# Mutating a nanobody against a Bradyrhizobium PAS domain-containing protein

The target was a PAS domain-containing protein from Bradyrhizobium.

Target sequence: MVETPMTAIVRVDRNGAISHWNAAAEQLFGFTSLEAIGSALELIIPPPSHACHRDGFARYVESGISTLPETVVAVGRHKNGQPVRFQISTRAVLDELGAIAGVEGLMRAD

Starting nanobody, numbered sequentially: QVQLQESGGGLVQAGGSLRLSCAASGTTFGYSYMGWYRQAPGKQREWVAGILDPSFIDYADFVKGRFTISRDNAKNTVFLQMNSLKPEDTAVYYCNRIRVIGFADLTPWGKGTQVTVSS

Modelled complex:
């Protein structure tokens, strides 16, 4: 394993439903994996930003093209409602045919 | 494209106050998470405060209790009220959008506004 204990790993499927949520993600966002898996990623996105996220996510899944740097600072919403600031890098998760099956984010507290 | 212009800087004595403004043009902030940053000579740019709305605000520890971030979406403007200023607050101050988890385009940095706090 090349990740540190503080690296949160969150994976979503093509529809944006959370499919993986490690212990570091539980620490970072306050939701347990039981609470998070199966929920839409909007669980950790403040409601005013939901539309922008959906549009950007759909574009990314369709093309695999991102205009963002490999790693950027981003903010999410903790279970308690407060901002969580972190560095994030994302990658496409591919199926056996090479089509995009989901997206994985690696996050470290900032 | 969003273009950002910072203003309100100046020279002030330690213990004084300044209010910075950040106006966007070209397009609205929308519900972007906006942040203030600062950069002293020879140092890396550092985050100071961020705001999405009045219930979604955060501050760096070194300014907590002294600075207040706010926004007026009707004026497409973000503010930073800076009280109890110290010489170590001397820097060029910048505003910018911060990505909310999800996808958004980058915004070019503005020229910033100089804050100089004399002892």
């Amino acid at each position: 394993m090349v990740e540190t204990p503080m690296t949160a790993i969150v994976r979503v499927d093509r529809n944006g439903a959370i499919s993986h949520w490690n212990a570091a993600a539980e620490q970072l966002f306050g939701f347990t994996s039981l609470e998070a898996i199966g929920s839409a990623l909007e669980l950790i996105i403040p409601p005013p930003s939901h539309a922008c996220h959906r549009d950007g996510f759909a574009r990314y899944v369709e093309s695999g093209i991102s205009t963002l740097p490999e790693t950027v600072v981003a903010v999410g919403r903790h279970k308690n409602g407060q901002p969580v600031r972190f560095q994030i890098s994302t990658r496409a998760v591919l199926d056996e045919l090479g089509a995009i099956a989901g997206v994985e984010g690696l996050m470290r507290a900032d | 494209q969003v273009q950002l212009q910072e203003s309100g800087g100046g020279l002030v004595q330690a213990g004084g106050s300044l209010r910075l403004s950040c106006a966007a043009s070209g397009t609205t902030f929308g519900y972007s998470y906006m942040g203030w940053y600062r950069q002293a000579p020879g140092k890396q740019r550092e985050w100071v405060a961020g705001i999405l709305d009045p219930s979604f605000i955060d501050y760096a520890d070194f300014v907590k209790g002294r600075f207040t971030i706010s926004r007026d979406n009707a004026k497409n403007t973000v503010f930073l009220q800076m009280n109890s200023l110290k010489p170590e607050d001397t820097a060029v101050y910048y505003c910018n959008r911060i990505r909310v988890i999800g996808f958004a385009d980058l915004t070019p940095w503005g020229k910033g506004t100089q804050v100089t706090v004399s002892s």

Nothing was measured in a laboratory: every structure and every outcome was computed.

Mutant 1. The predicted effect of I98->E + R99->L + I101->L was stronger binding, and this mutant became the parent. In CDR3, I98 had lacked a steady partner, whereas E98 met target V75 and formed a salt bridge with target R85, which binder D58 lost. L99 kept arginine's contacts with target L68, V72 and A74, a hydrophobic patch that plausibly suited leucine. L101 traded target I88 for L41, among other shifts, and both 99 and 101 retained backbone hydrogen bonds to V75. The credit could not be divided.

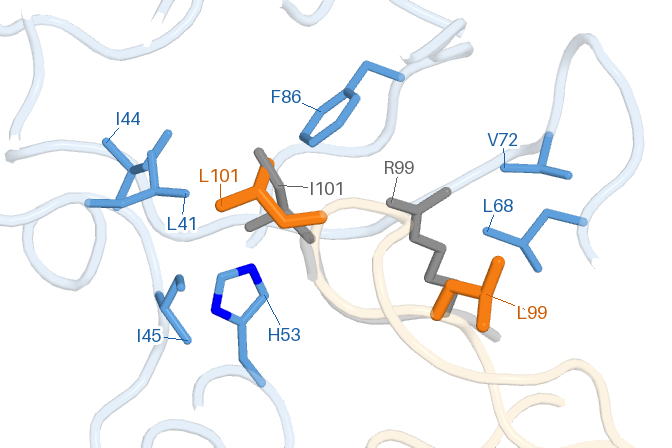
I101->L and R99->L near target L41, I44, I45, L68, V72 and F86, with old side chains gray, new ones orange and target residues blue. The close-ups each come from a single predicted structure, whose polar contacts are dashed; a bond that most other predictions lack is treated as absent in the text.

Mutant 2. Modelling Y31->D + D105->P + L106->P suggested essentially unchanged binding, so the parent stayed. In CDR1, D31 still met target P48. The CDR3 prolines gave up D105's salt bridge to target R59 and hydrogen bond to T67, along with L106's contacts with target L68 and P69. Those interactions seemed dispensable in this parent.

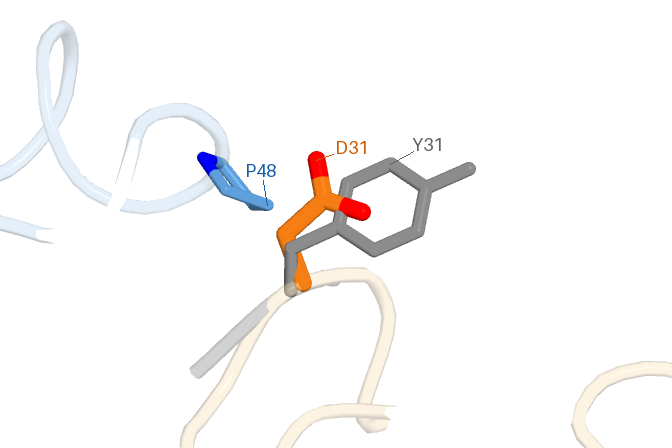
Y31->D beside target P48.

Mutant 3. The computed verdict on D58->E + L101->Q was greatly reduced binding, and the parent was kept. D58, in CDR2, had rested against target P83, and L101 among target L41, I44, I45 and F86. The mutant could not be placed reliably, leaving no new contacts to show which mutation mattered.

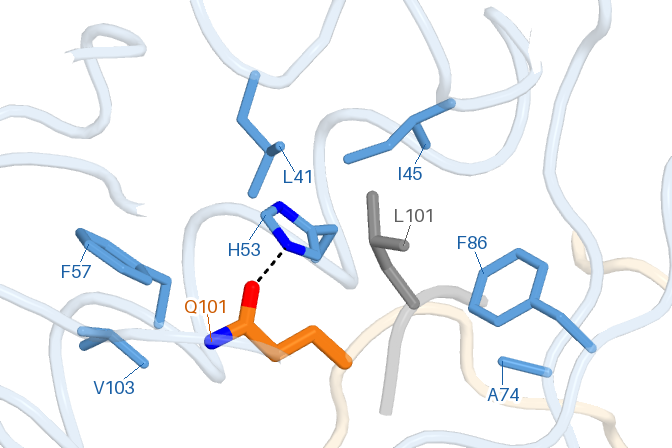
L101->Q amid target L41, I45, H53 and F86.

Mutant 4. With D58->N, predicted affinity stayed put, as did the parent. Asparagine met target P83 just as aspartate had. With E98 now pairing with target R85, the charge at 58 was apparently unnecessary.

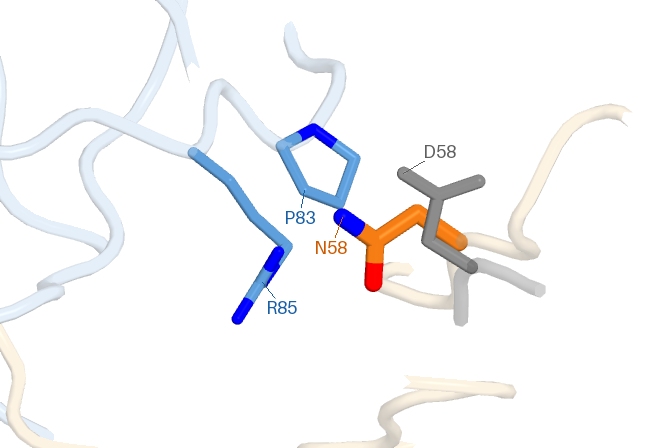
D58->N near target P83 and R85.

Mutant 5. A104->D gave higher predicted affinity than the parent and was carried forward. This CDR3 alanine had only grazed target L68, and aspartate only grazed L68 and C52. Such faint contacts did not explain the gain.

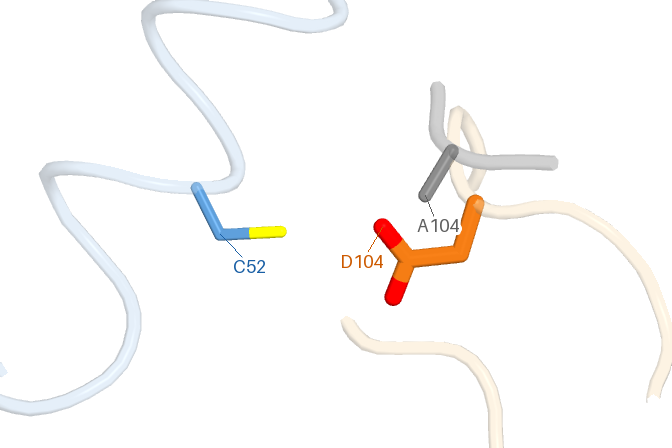
A104->D beside target C52.

Mutant 6. According to the model, Y33->L + D58->N probably enhanced recognition of the target, making this the next parent. L33, in CDR1, lay against target V75 as tyrosine had, N58 stayed on target P83, and binder E98 gained contact with V75. Since D58->N alone had been neutral, leucine was the likelier contributor, perhaps fitting the valine better than a bulky ring did.

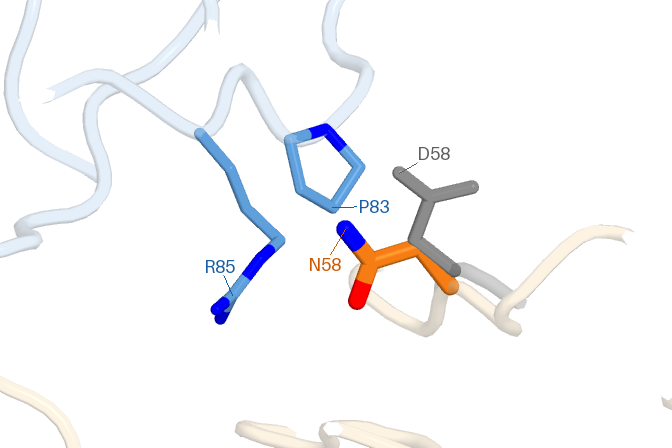
D58->N with target P83 and R85.

Mutant 7. The predicted effect of D104->G was neither stronger nor weaker binding, so D104 remained. Glycine brushed target T67 and L68 instead of C52 and L68. The earlier gain therefore seemed not to require an acid here.

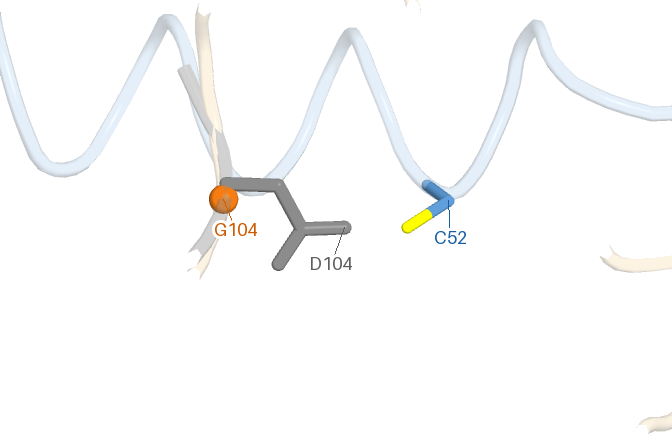
D104->G beside target C52.

Mutant 8. Modelling N58->D + L101->D suggested better binding, and the mutant became the parent. Position 58 stayed on target P83. L101 had touched target L41, I44, I45, H53 and F86; D101 kept only H53, now with a hydrogen bond, and lost the backbone bond to target V75. Binder E98 also left V75. As the swap at 58 had been neutral in reverse, the gain plausibly came from pairing a short carboxylate with histidine.

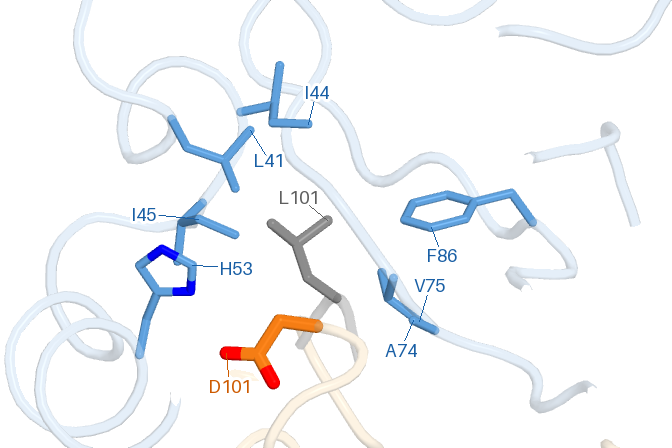
L101->D among target L41, I44, I45, H53, V75 and F86.

Mutant 9. The computed verdict on Y31->F + L52->F was reduced binding, and neither mutation was kept. Y31 had leaned on target P48, but F31 only skimmed P48 and S49. In CDR2, F52 held P48 but lost leucine's contact with target P46. Looser coverage of these prolines may have been the cost, although binder E98 regained target V75.

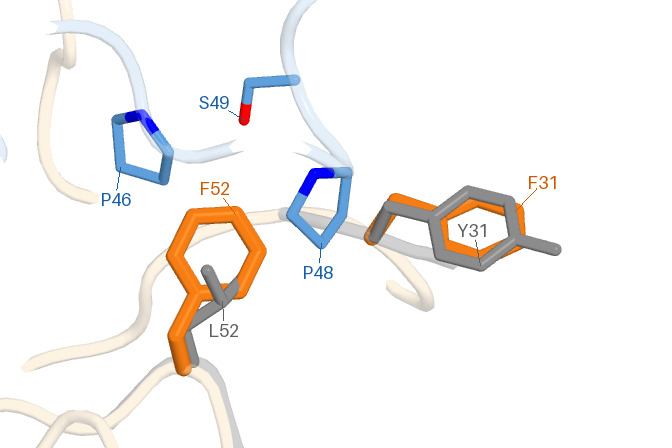
L52->F and Y31->F near target P46, P48 and S49.

Mutant 10. With E98->I + L99->R + D104->A, predicted affinity fell sharply, and the parent stood. I98 touched target V75 but could not form the salt bridge to R85. R99 lost target V72, while position 104 remained marginal. These reversions undid parts of earlier gains, supporting the acid, leucine and acid as a group without singling one out.

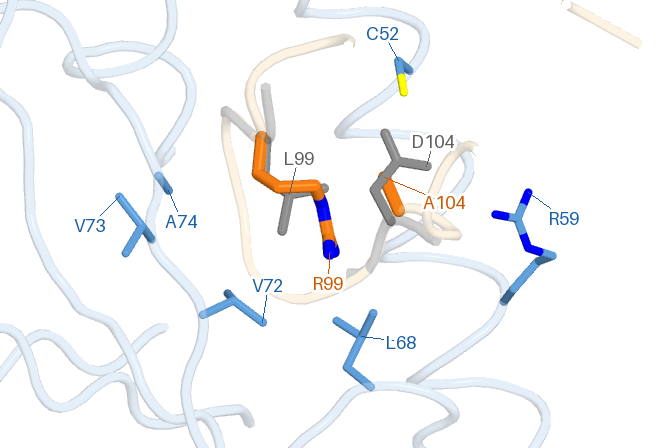
L99->R and D104->A near target C52, R59, L68, V72 and A74.

Mutant 11. D53->Y + D101->Y + D104->S gave far lower predicted affinity than the parent and was dropped. In CDR2, Y53 made fuller contact with target P48, while S104 stayed peripheral. Y101 reached target L41, I44, F86 and I88 and restored the backbone bond to V75, but lost H53. Binder F103 also lost H53, and L106 lost target P69. Filling the hydrophobic pocket apparently did not compensate.

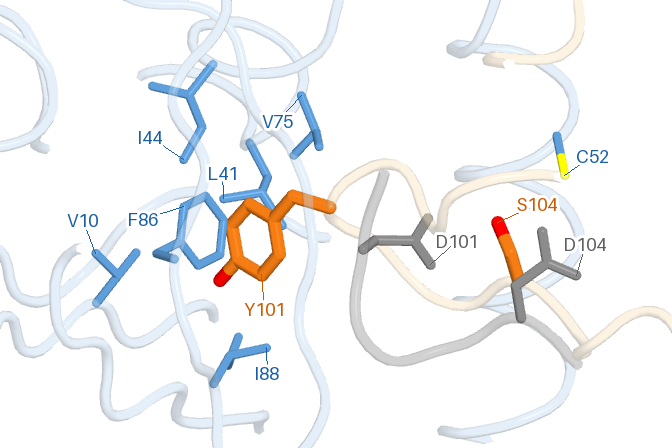
D101->Y and D104->S near target L41, I44, C52, V75, F86 and I88.

Mutant 12. According to the model, L99->F probably impaired recognition severely, so leucine stayed. Phenylalanine kept target L68, V72 and A74 and the backbone bond to V75, yet binder L106 lost target P69. This lone mutation suggested that hydrophobicity was not enough: the larger ring may have displaced its surroundings.

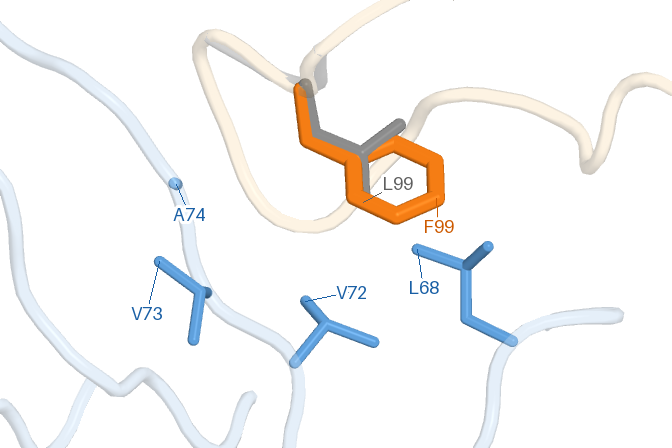
L99->F against target L68, V72, V73 and A74.

Mutant 13. The predicted effect of L99->G + G102->D was much weaker binding, leaving the parent in place. No dependable complex emerged. Glycine removed the side chain covering target L68, V72 and A74, while aspartate added bulk and charge where CDR3 passed close to target S66, L68 and T90. Either could have been responsible.

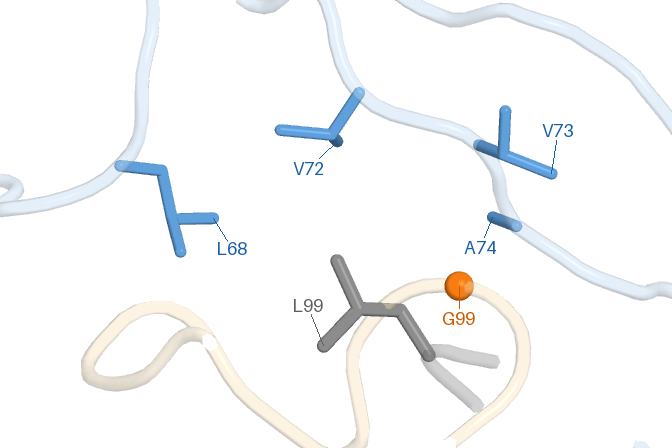
L99->G near target L68, V72, V73 and A74.

Mutant 14. Modelling F56->K + L99->Y + G102->I suggested far poorer binding, and the parent was retained. The binding geometry was again uncertain. Lysine replaced a CDR2 ring spanning target P46, V75, R77 and P83, possibly bringing like charges together at R77. The other mutations enlarged CDR3 residues near target L68, so crowding was also conceivable.

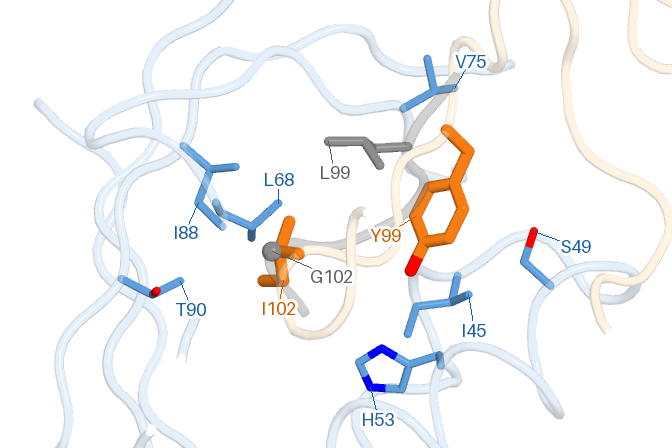
L99->Y and G102->I near target H53, L68, V75, I88 and T90.

Mutant 15. The computed verdict on Y31->H + L99->I was reduced binding, so neither was adopted. H31 preserved the contact with target P48. I99 kept target A74 and the backbone bond to V75 but lost L68 and V72, and binder V100 lost target P46. Branching nearer the backbone perhaps denied isoleucine the reach of leucine.

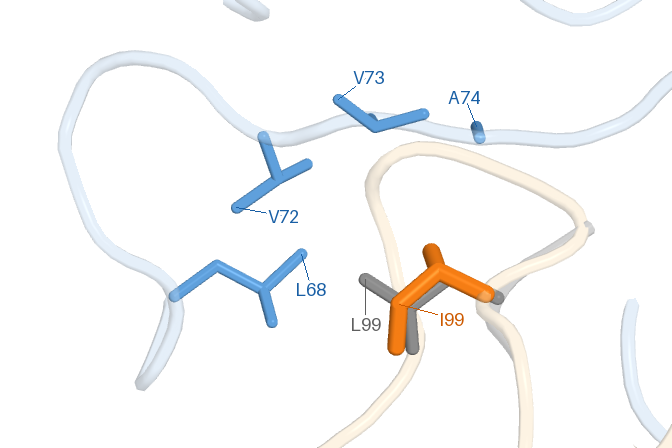
L99->I near target L68, V72, V73 and A74.

Mutant 16. With L33->Y + D105->Q, predicted affinity dropped steeply, and the parent stayed. Y33 still met target V75, and binder F56 gained target Q82, but Q105 lost aspartate's hydrogen bond to target T67. Mutants 2 and 6 hinted that the returning tyrosine mattered more, though they had different parents.

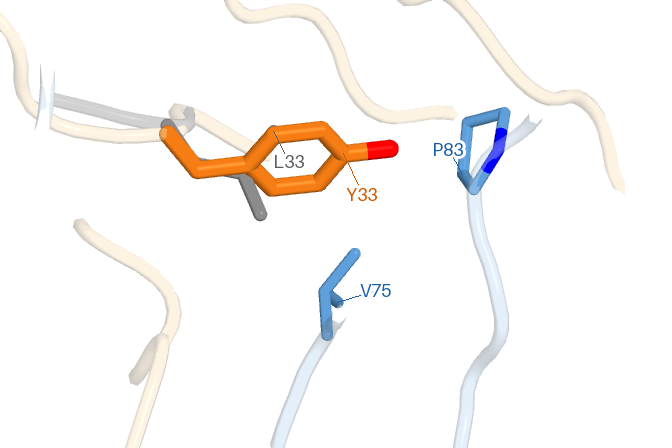
L33->Y beside target V75 and P83.

Mutant 17. L99->Y + F103->H gave much lower predicted affinity than the parent and was set aside. The model found no trustworthy arrangement. In CDR3, F103 had nestled among target H53, G56, F57, Y60, T90 and V103, a largely nonpolar site that might suit histidine poorly. However, a ring at 99 had already been costly by itself.

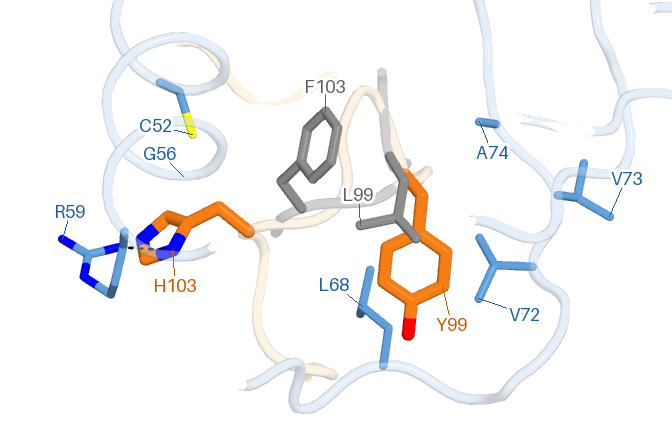
F103->H and L99->Y near target C52, G56, R59, L68, V72 and A74.

Mutant 18. According to the model, I57->S + L99->P + D101->N probably impaired recognition greatly, so the parent remained. In CDR2, S57 grazed target P83 as isoleucine had. P99 lost target L68 and V72, N101 kept the hydrogen bond to target H53 with less close contact, and binder D105 lost its bond to target T67. Proline's short reach and the missing charge at 101 were both possible causes.

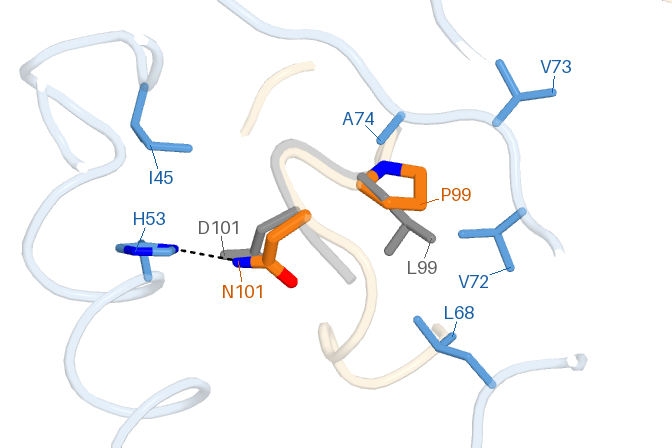
L99->P and D101->N near target I45, H53, L68, V72 and A74.

The best design was mutant 8, carrying Y33->L + I98->E + R99->L + I101->D + A104->D relative to the start. It was predicted to bind far better than the starting nanobody, with a confidently modelled interface.

Final sequence: QVQLQESGGGLVQAGGSLRLSCAASGTTFGYSLMGWYRQAPGKQREWVAGILDPSFIDYADFVKGRFTISRDNAKNTVFLQMNSLKPEDTAVYYCNRELVDGFDDLTPWGKGTQVTVSS

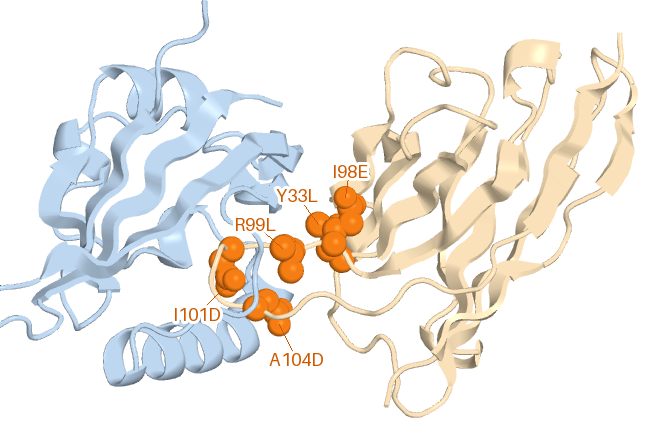
The whole final complex, with the target pale blue, the binder pale orange and side chains that differ from the start as orange spheres.

For this target, the predictions favored an interface carried largely by CDR3. They favored leucine at binder position 99, covering target L68, V72 and A74 while its backbone bonded to V75. They also favored two acids, E98 facing target R85 and D101 facing target H53, and leucine at 33 against V75, although none of those three was tested alone.

Around them, the preferred design kept F103 in its nonpolar site, F56 across target P46, V75, R77 and P83, and Y31, L52 and V100 around the target's P46 to S49 stretch. Position 58 accepted aspartate or asparagine, and 104 did better with aspartate than alanine but accepted glycine.

The clearest thing to avoid was an aromatic ring at 99, and every other replacement of that leucine also appeared in a mutant predicted to bind less well. Combinations that replaced F56, G102, F103 or the acids at 98 and 101 were likewise disfavored.